The target is ribosomal-protein-alanine N-acetyltransferase from an unclassified Candidatus Bathyarchaeota archaeon.

Target sequence: MGGGGFIKGRRRVLQGLVIRELGEGDLDAVYTIEVESYPRPWTRNFFRLMAHTSRDLFLVALVDDEIVGYTVGEVDTRSNGRKLGHIMNIAVRKPHRNLGVGTALLDELERRFREAETVASFLEVRESNLAAQRLYAGRGYRLLKNAAGYYGDEDGYVMSKRLNKTNV

Starting binder: MITTQDQYKKFVRNYKRAIKIVKKEIKEAYIQLEKGENTPEVIKKIEKLQEYLKIFEKELKELKREYKTNGKPKITYQN

Predicted structure:
Amino acid sequence: MGGGGFIKGRRRVLQGLVIRELGEGDLDAVYTIEVESYPRPWTRNFFRLMAHTSRDLFLVALVDDEIVGYTVGEVDTRSNGRKLGHIMNIAVRKPHRNLGVGTALLDELERRFREAETVASFLEVRESNLAAQRLYAGRGYRLLKNAAGYYGDEDGYVMSKRLNKTNV
Amino acid sequence: MITTQDQYKKFVRNYKRAIKIVKKEIKEAYIQLEKGENTPEVIKKIEKLQEYLKIFEKELKELKREYKTNGKPKITYQN
Repeated sequence: MGGGGFIKGRRRVLQGLVIRELGEGDLDAVYTIEVESYPRPWTRNFFRLMAHTSRDLFLVALVDDEIVGYTVGEVDTRSNGRKLGHIMNIAVRKPHRNLGVGTALLDELERRFREAETVASFLEVRESNLAAQRLYAGRGYRLLKNAAGYYGDEDGYVMSKRLNKTNV
Repeated sequence: MITTQDQYKKFVRNYKRAIKIVKKEIKEAYIQLEKGENTPEVIKKIEKLQEYLKIFEKELKELKREYKTNGKPKITYQN
């Protein structure tokens, strides 16, 4: 059971973990996790909207055929034609946190960003969400700038990571 | 500095793209209906897509109204 005791943040690969695109009938499970995870959850209708616009970047994580996490991304084309990958949402159910699910979701999303020829991936994260910040820092994301008052009740950070095509 | 205006503009783009895509899907479904294939299922698909279109158009109007009133959108990115 781990020789170093119960160290928070230790990661292992979960057996039977599957990452795939959002499927038919998955929205109820995604919405349930969203409501449990965030104080101002997206609506079902906004998840449907993202399924219409970015289905290939709307990923779910399954363990034993149960949805335990999801992420929603988008390719953001800037005025100069550069493409950026935007991580708009990520969540993992509490019982499955710190088991590599978030990392697996992020890795697959980044792979798809590279296939879409994005040059970087970025996100906004709450100042207080140290677990998410550690996840992103451990995956090579760096603090890019502050976003004062971004969440209304607290500041946020913008984190980013450059993406290379050769790592596909 | 990323602002609440930047956030708002992106959500507006999300709604506009979704509306455009749904309108295209409705047109494609009417072509399928004209061919006579799976007519009851195609009619149900059209009705559902028309419902989504109405919802997205309504929510886009609400998003714009809320931003004008509050200076920020009600929804945020989730991290």

All structures and binding outcomes here are computed predictions, not measurements from an assay.

## Candidate 1

Editing the binder's Ile75 to Leu and Tyr77 to Glu is expected to weaken the complex greatly. Both sit in the C-terminal tail. Ile75 rests on target Phe46, whereas Leu only grazes target Arg40. Tyr77 lies against target His86, Met88 and Glu124, while Glu finds no lasting partner, plausibly because it trades a ring for a negative charge near another acid. The binder also moves, and its Lys10 loses bonds to target Glu74 and His86. The starting design remains the current lead.

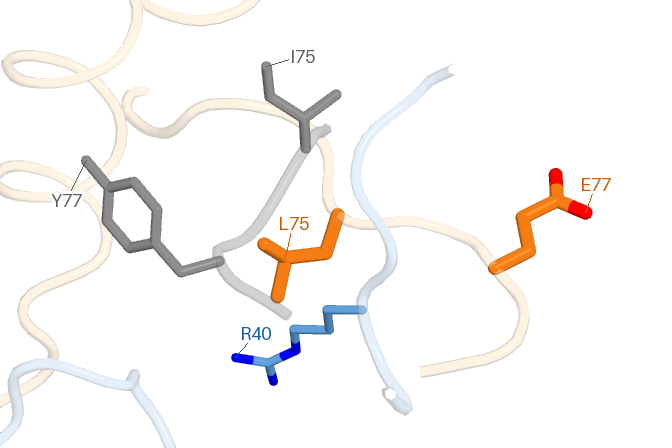
Tyr77 to Glu and Ile75 to Leu near target Arg40, with the old binder laid onto the new pose; old side chains are gray, new ones orange and target residues blue. Each close-up shows one of several predicted models, with close polar atoms joined by dashes; the text counts only contacts that most of the models share.

## Candidate 2

Adding Glu25 to Leu and Lys74 to Asp should make predicted binding much weaker. Glu25, in the first helix, hydrogen-bonds to target His52, which a leucine side chain cannot do. In the tail, Lys74's backbone hydrogen bond to target Arg40 fades to a faint contact with Asp, despite the complementary charge. Binder Gln78 also loses its backbone pairing with target Ile90. Neither edit is kept.

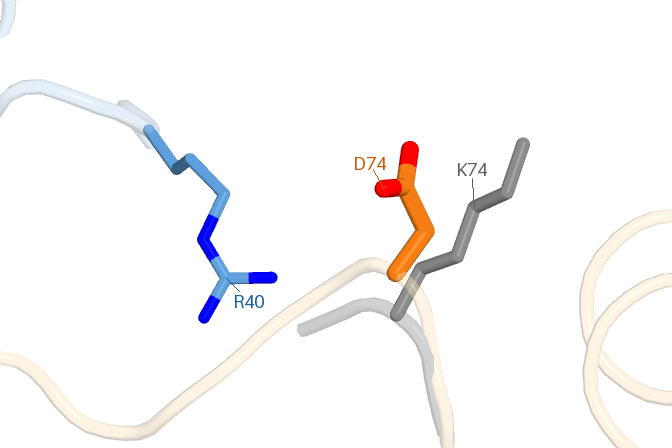
Lys74 to Asp beside target Arg40.

## Candidate 3

If Tyr15 to Met, Val22 to Ala and Phe56 to Leu are applied, predicted binding drops sharply. In the current lead these helical residues cover one target helix: Tyr15 meets its Phe46 and Leu49, Val22 its His52, and Phe56 its Arg48, Leu49 and His52. The candidate cannot be placed reliably, so its new contacts are unknown. Losing both rings and shrinking the valine may leave too little surface to hold that helix. The edits are dropped.

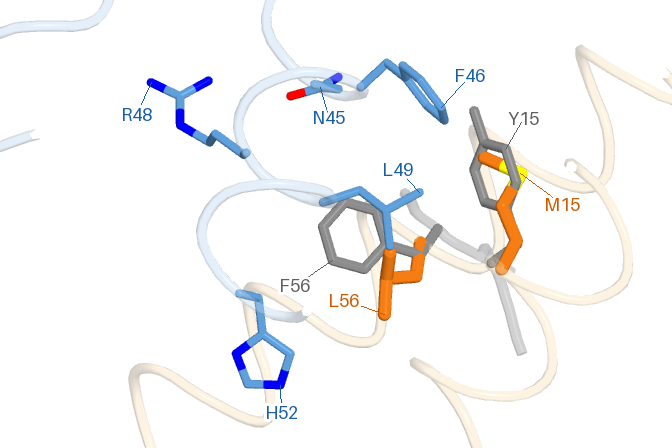
Phe56 to Leu and Tyr15 to Met with target Asn45, Phe46, Arg48, Leu49 and His52.

## Candidate 4

Phe56 to Arg, Glu59 to Gly and Ile75 to Val are expected to weaken binding severely, and no trustworthy complex emerges. Arg puts a positive charge where a ring lay against target Arg48 and Leu49. Gly removes the side chain bonded to target Asn45 and may loosen the binder's second helix, while Val shortens the residue resting on target Phe46. Any of these could contribute, and the current lead stands.

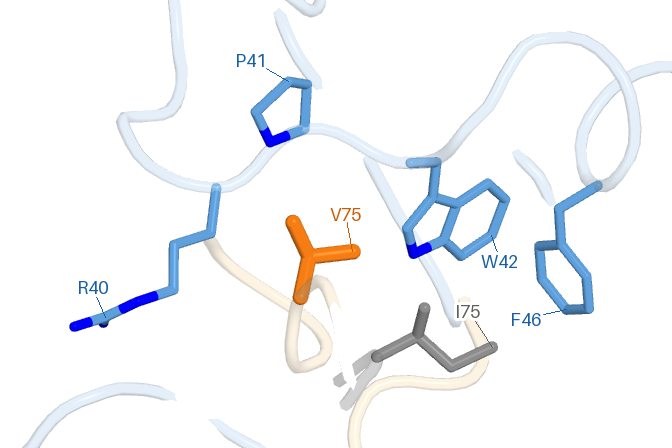
Ile75 to Val near target Arg40, Pro41, Trp42 and Phe46.

## Candidate 5

Glu59 to Asp with Tyr77 to Phe is predicted to be favorable for binding. Phe keeps the contacts with target His86, Met88 and Glu124 and adds target Tyr150, suggesting that this site wants the ring and can spare the hydroxyl. The shorter Asp only brushes target Asn45, and binder Asn14 loses its hydrogen bond to target Glu74, so neither bond appears essential. This pair of edits gives the new current lead.

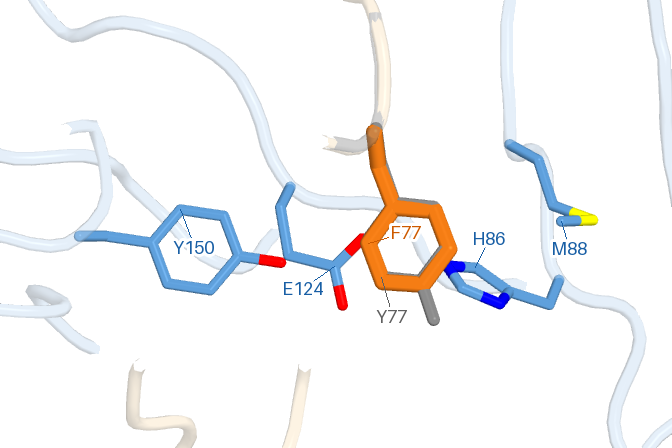
Tyr77 to Phe among target His86, Met88, Glu124 and Tyr150.

## Candidate 6

Ile2 to Lys, Phe56 to Gln and Gln78 to Val are expected to weaken the complex greatly. Near the N-terminus, Lys gives up Ile2's contacts with target Glu124, Tyr150 and Val158. Gln56 retains target Leu49 but not Arg48.

Binder Gln78 is richly connected: it hydrogen-bonds to target Glu34, Tyr38 and Arg40, nestles against Trp42 and Asn89, and pairs its backbone with Met88 and Ile90. Val, short and without an amide, merely leans on target Met88 and Glu124. The binder settles differently, and its Lys10 loses its salt bridges. Nothing is carried forward.

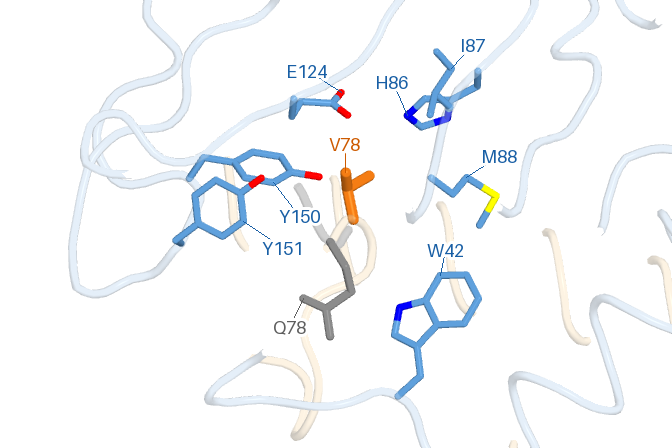
Gln78 to Val with target Trp42, His86, Met88, Glu124 and Tyr150.

## Candidate 7

Adding Asp59 to Thr, Thr76 to Asn and Asn79 to Ile should make predicted binding far weaker. Asp59 has little contact to lose, but Thr76 lies against target Tyr151 and bonds through its backbone to Trp42. The terminal Asn79 hydrogen-bonds to target Tyr136 and the backbones of Ile87, Glu124 and Arg126. Ile has no polar side-chain atoms for such a site, which is a plausible cause, though the complex is too uncertain to confirm it. The current lead is unchanged.

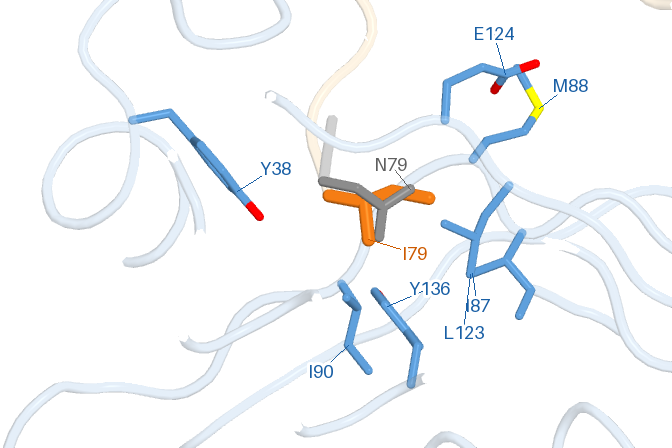
Asn79 to Ile among target Tyr38, Ile87, Leu123, Glu124 and Tyr136.

## Candidate 8

If Ile21 to Met, Asp59 to Arg, Thr76 to Asn and Phe77 to Tyr are applied, predicted binding falls steeply, with no dependable placement. Met replaces the first-helix residue touching target Thr53, Arg reverses a charge near target Asn45, and Tyr restores a ring the starting design accommodates. Thr76 to Asn is shared with candidate 7, which makes it a suspect, but it is never tested alone. All are discarded.

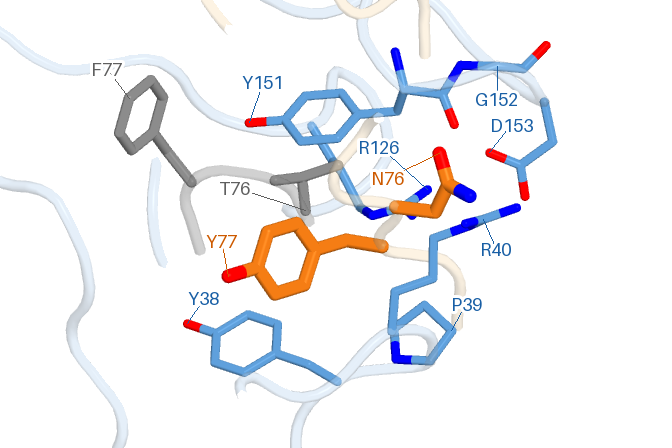
Phe77 to Tyr and Thr76 to Asn, laid onto the earlier design's pose, with target Tyr38, Arg40, Arg126 and Tyr151.

## Candidate 9

Ile2 to Met, Ala18 to Tyr and Phe77 to Gln are expected to weaken binding drastically. Again the binder has no reliable position. Ala18 faces target Leu49 from the first helix, where a tyrosine may not fit, and Gln removes the ring lying against target His86 and Met88. Met keeps position 2 hydrophobic beside target Tyr150 and Val158, and its own effect is unknown. The current lead stays.

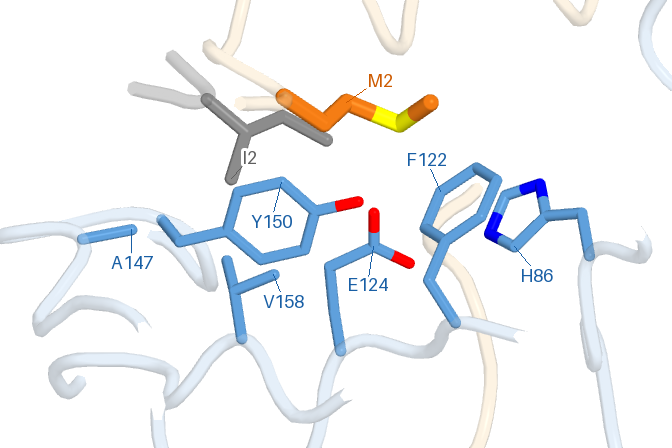
Ile2 to Met near target His86, Glu124, Ala147, Tyr150 and Val158.

## Candidate 10

Ile2 to Leu, Asn14 to Leu and Lys58 to Arg are together predicted to be favorable for binding. Leu2 keeps target Glu124, Tyr150 and Val158 and also reaches Ala147. In the first helix, Leu14 trades Asn's contact with target Phe46 for Met50 and Glu74. Arg58, in the second helix, skims target Asn45, where Lys had no stable partner. Better hydrophobic coverage is a likely explanation, and this becomes the current lead.

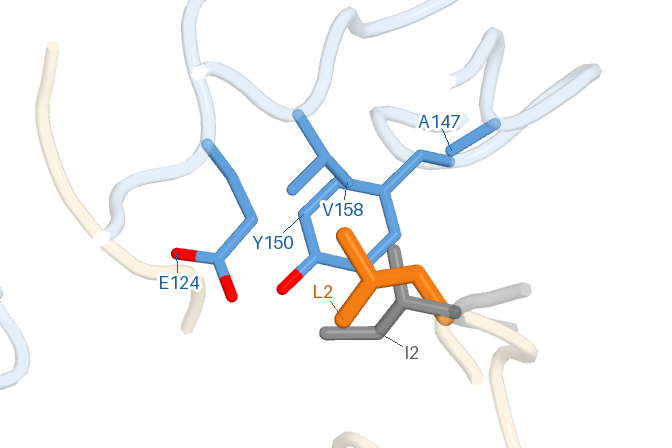
Ile2 to Leu against target Glu124, Ala147, Tyr150 and Val158.

## Candidate 11

Lys10 to Asp, Leu49 to Phe and Gln78 to Leu in the binder are expected to weaken the complex. Lys10 forms salt bridges with target Glu74 and Asp76 and a hydrogen bond with His86. Asp loses them all, as one might expect of an acid facing acids. Leu78 abandons the glutamine's polar network and lies against target Tyr150 and Tyr151. Binder Phe49 makes fuller contact with target His52 than Leu did, but apparently too little to compensate. The edits are set aside.

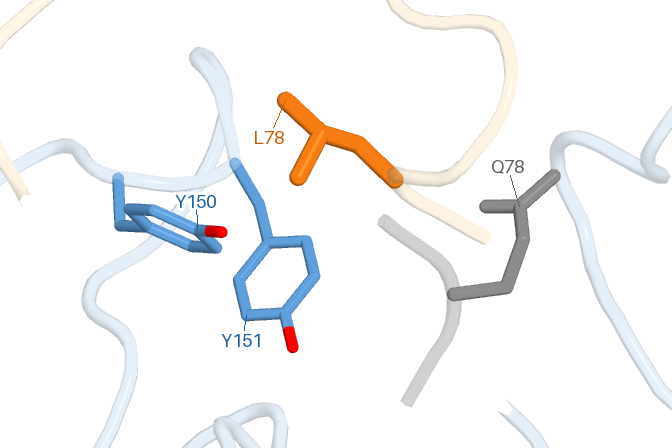
Gln78 to Leu beside target Tyr150 and Tyr151, with the old binder laid onto the new pose.

## Candidate 12

Adding Gln7 to Arg, Lys10 to His, Lys44 to Ala and Thr69 to Glu should make predicted binding tighter. Arg7, in the first helix, stays against target Tyr150 and now hydrogen-bonds to its backbone. His10 replaces the salt bridges with a hydrogen bond to target Glu74 and rests on His86, so a full positive charge seems unnecessary there.

Binder Leu14 moves from target Glu74 to Met88, and binder Asn79 gains target Leu123. Positions 44 and 69 hold no contact before or after, so the interface does not explain their part. All four edits enter the current lead.

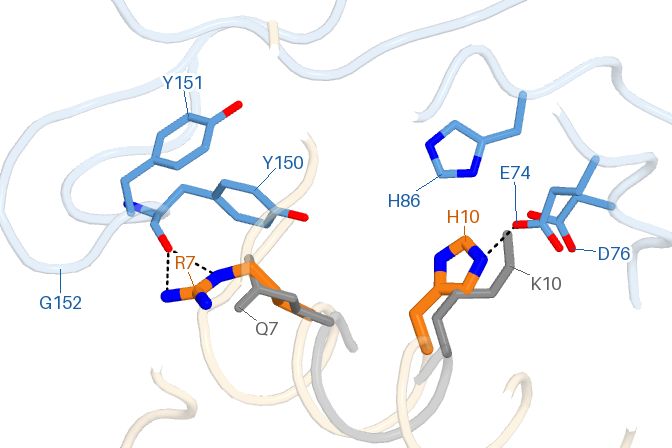
Lys10 to His and Gln7 to Arg with target Glu74, Asp76, His86 and Tyr150.

## Candidate 13

If Tyr15 to Leu, Lys74 to Arg and Thr76 to Glu are applied, predicted binding goes down. Leu15 keeps target Leu49 but loses Phe46, and Arg74 is as marginal at target Arg40 as Lys now is. Glu76 preserves the threonine's contacts and adds a salt bridge to target Arg126. However, binder Asn79 loses its backbone pairing with that arginine, and binder Arg13 its salt bridge to target Asp76. These losses may outweigh the new ion pair, and the current lead holds.

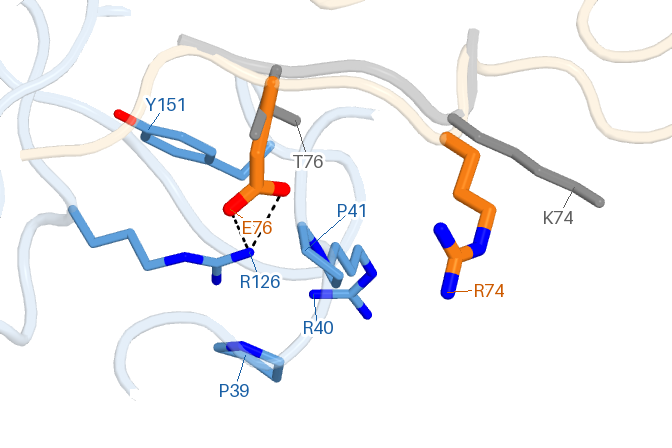
Thr76 to Glu and Lys74 to Arg with target Arg40, Arg126 and Tyr151.

## Candidate 14

Glu25 to Asp with Asn79 to Asp is expected to weaken binding greatly. Asp25 still hydrogen-bonds to target His52, though it no longer lies against it. Asp79 loses the asparagine's hydrogen bonds and only skirts target Tyr38, Val125, Arg126, Asn129 and Tyr151. The likely reason is that an amide can donate to backbone carbonyls, such as those of target Ile87 and Glu124, while a carboxylate cannot. Neither edit is retained.

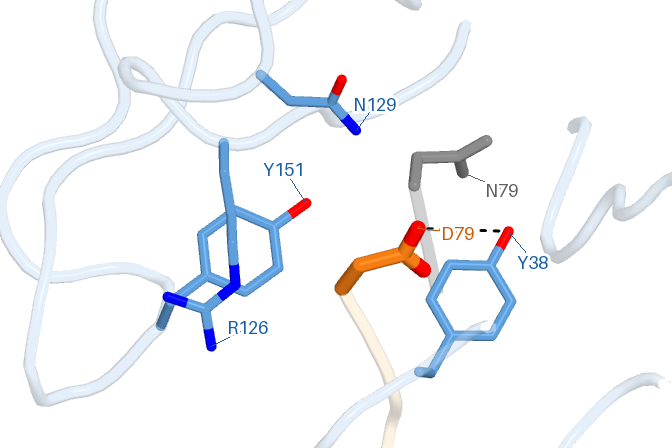
Asn79 to Asp near target Tyr38, Arg126, Asn129 and Tyr151, with the old binder laid onto the new pose.

## Candidate 15

Arg17 to Lys with Lys74 to Pro is predicted to be unfavorable for binding. From the first helix, Arg17 hydrogen-bonds to the backbone of target Thr53. Lys keeps the charge but loses the contact, suggesting that the guanidinium's reach matters. Pro74 loses the faint contact with target Arg40 and may constrain the tail, where Asn79 slips off target Leu123. Both edits are dropped.

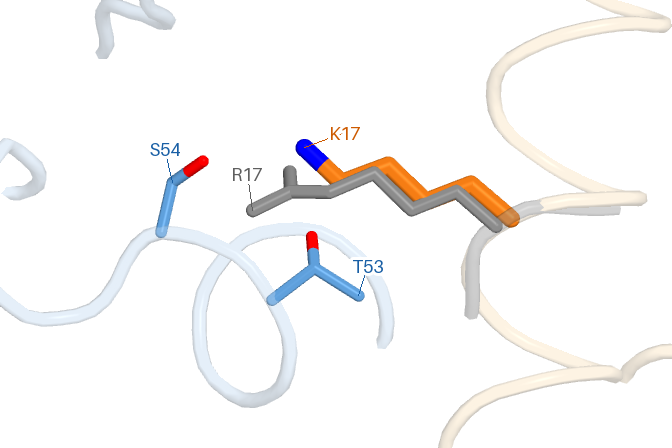
Arg17 to Lys beside target Thr53 and Ser54.

## The final design

Candidate 12 is the best design overall, with a confidently modelled interface and far better predicted binding than the start. It carries Ile2 to Leu, Gln7 to Arg, Lys10 to His, Asn14 to Leu, Lys44 to Ala, Lys58 to Arg, Glu59 to Asp, Thr69 to Glu and Tyr77 to Phe.

Final binder: MLTTQDRYKHFVRLYKRAIKIVKKEIKEAYIQLEKGENTPEVIAKIEKLQEYLKIFERDLKELKREYKENGKPKITFQN

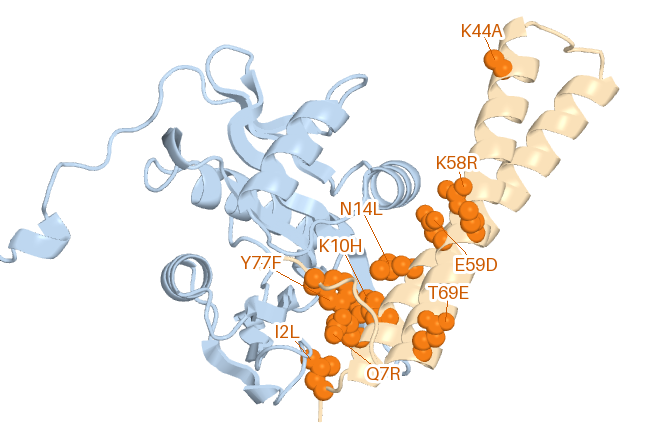
The whole final complex, with the target pale blue, the binder pale orange and side chains that differ from the start as orange spheres.

## What this target wants

Every candidate combines edits, so single-position preferences are inferences. The predictions favor a binder tail with Ile75 on target Trp42 and Phe46, Thr76 beside Tyr151, and an aromatic ring at 77 over His86 and Met88. The amides of binder Gln78 and Asn79 appear to anchor this tail through hydrogen bonds, many to the target's backbone.

Elsewhere they favor leucines at binder positions 2 and 14, and Tyr15, a small Ala18 and Phe56 around target Leu49. The preferred polar contacts are Arg7 and Arg17 to the backbones of target Tyr150 and Thr53, His10 to target Glu74, Arg13 to target Asp76, and Glu25 to target His52.

The predictions argue against hydrophobic replacements at binder position 78 or 79, an acid at 10 or 79, and loss of the ring at 15, 56 or 77. Even edits that look conservative, such as Asn79 to Asp or Arg17 to Lys, can erase a modelled hydrogen bond.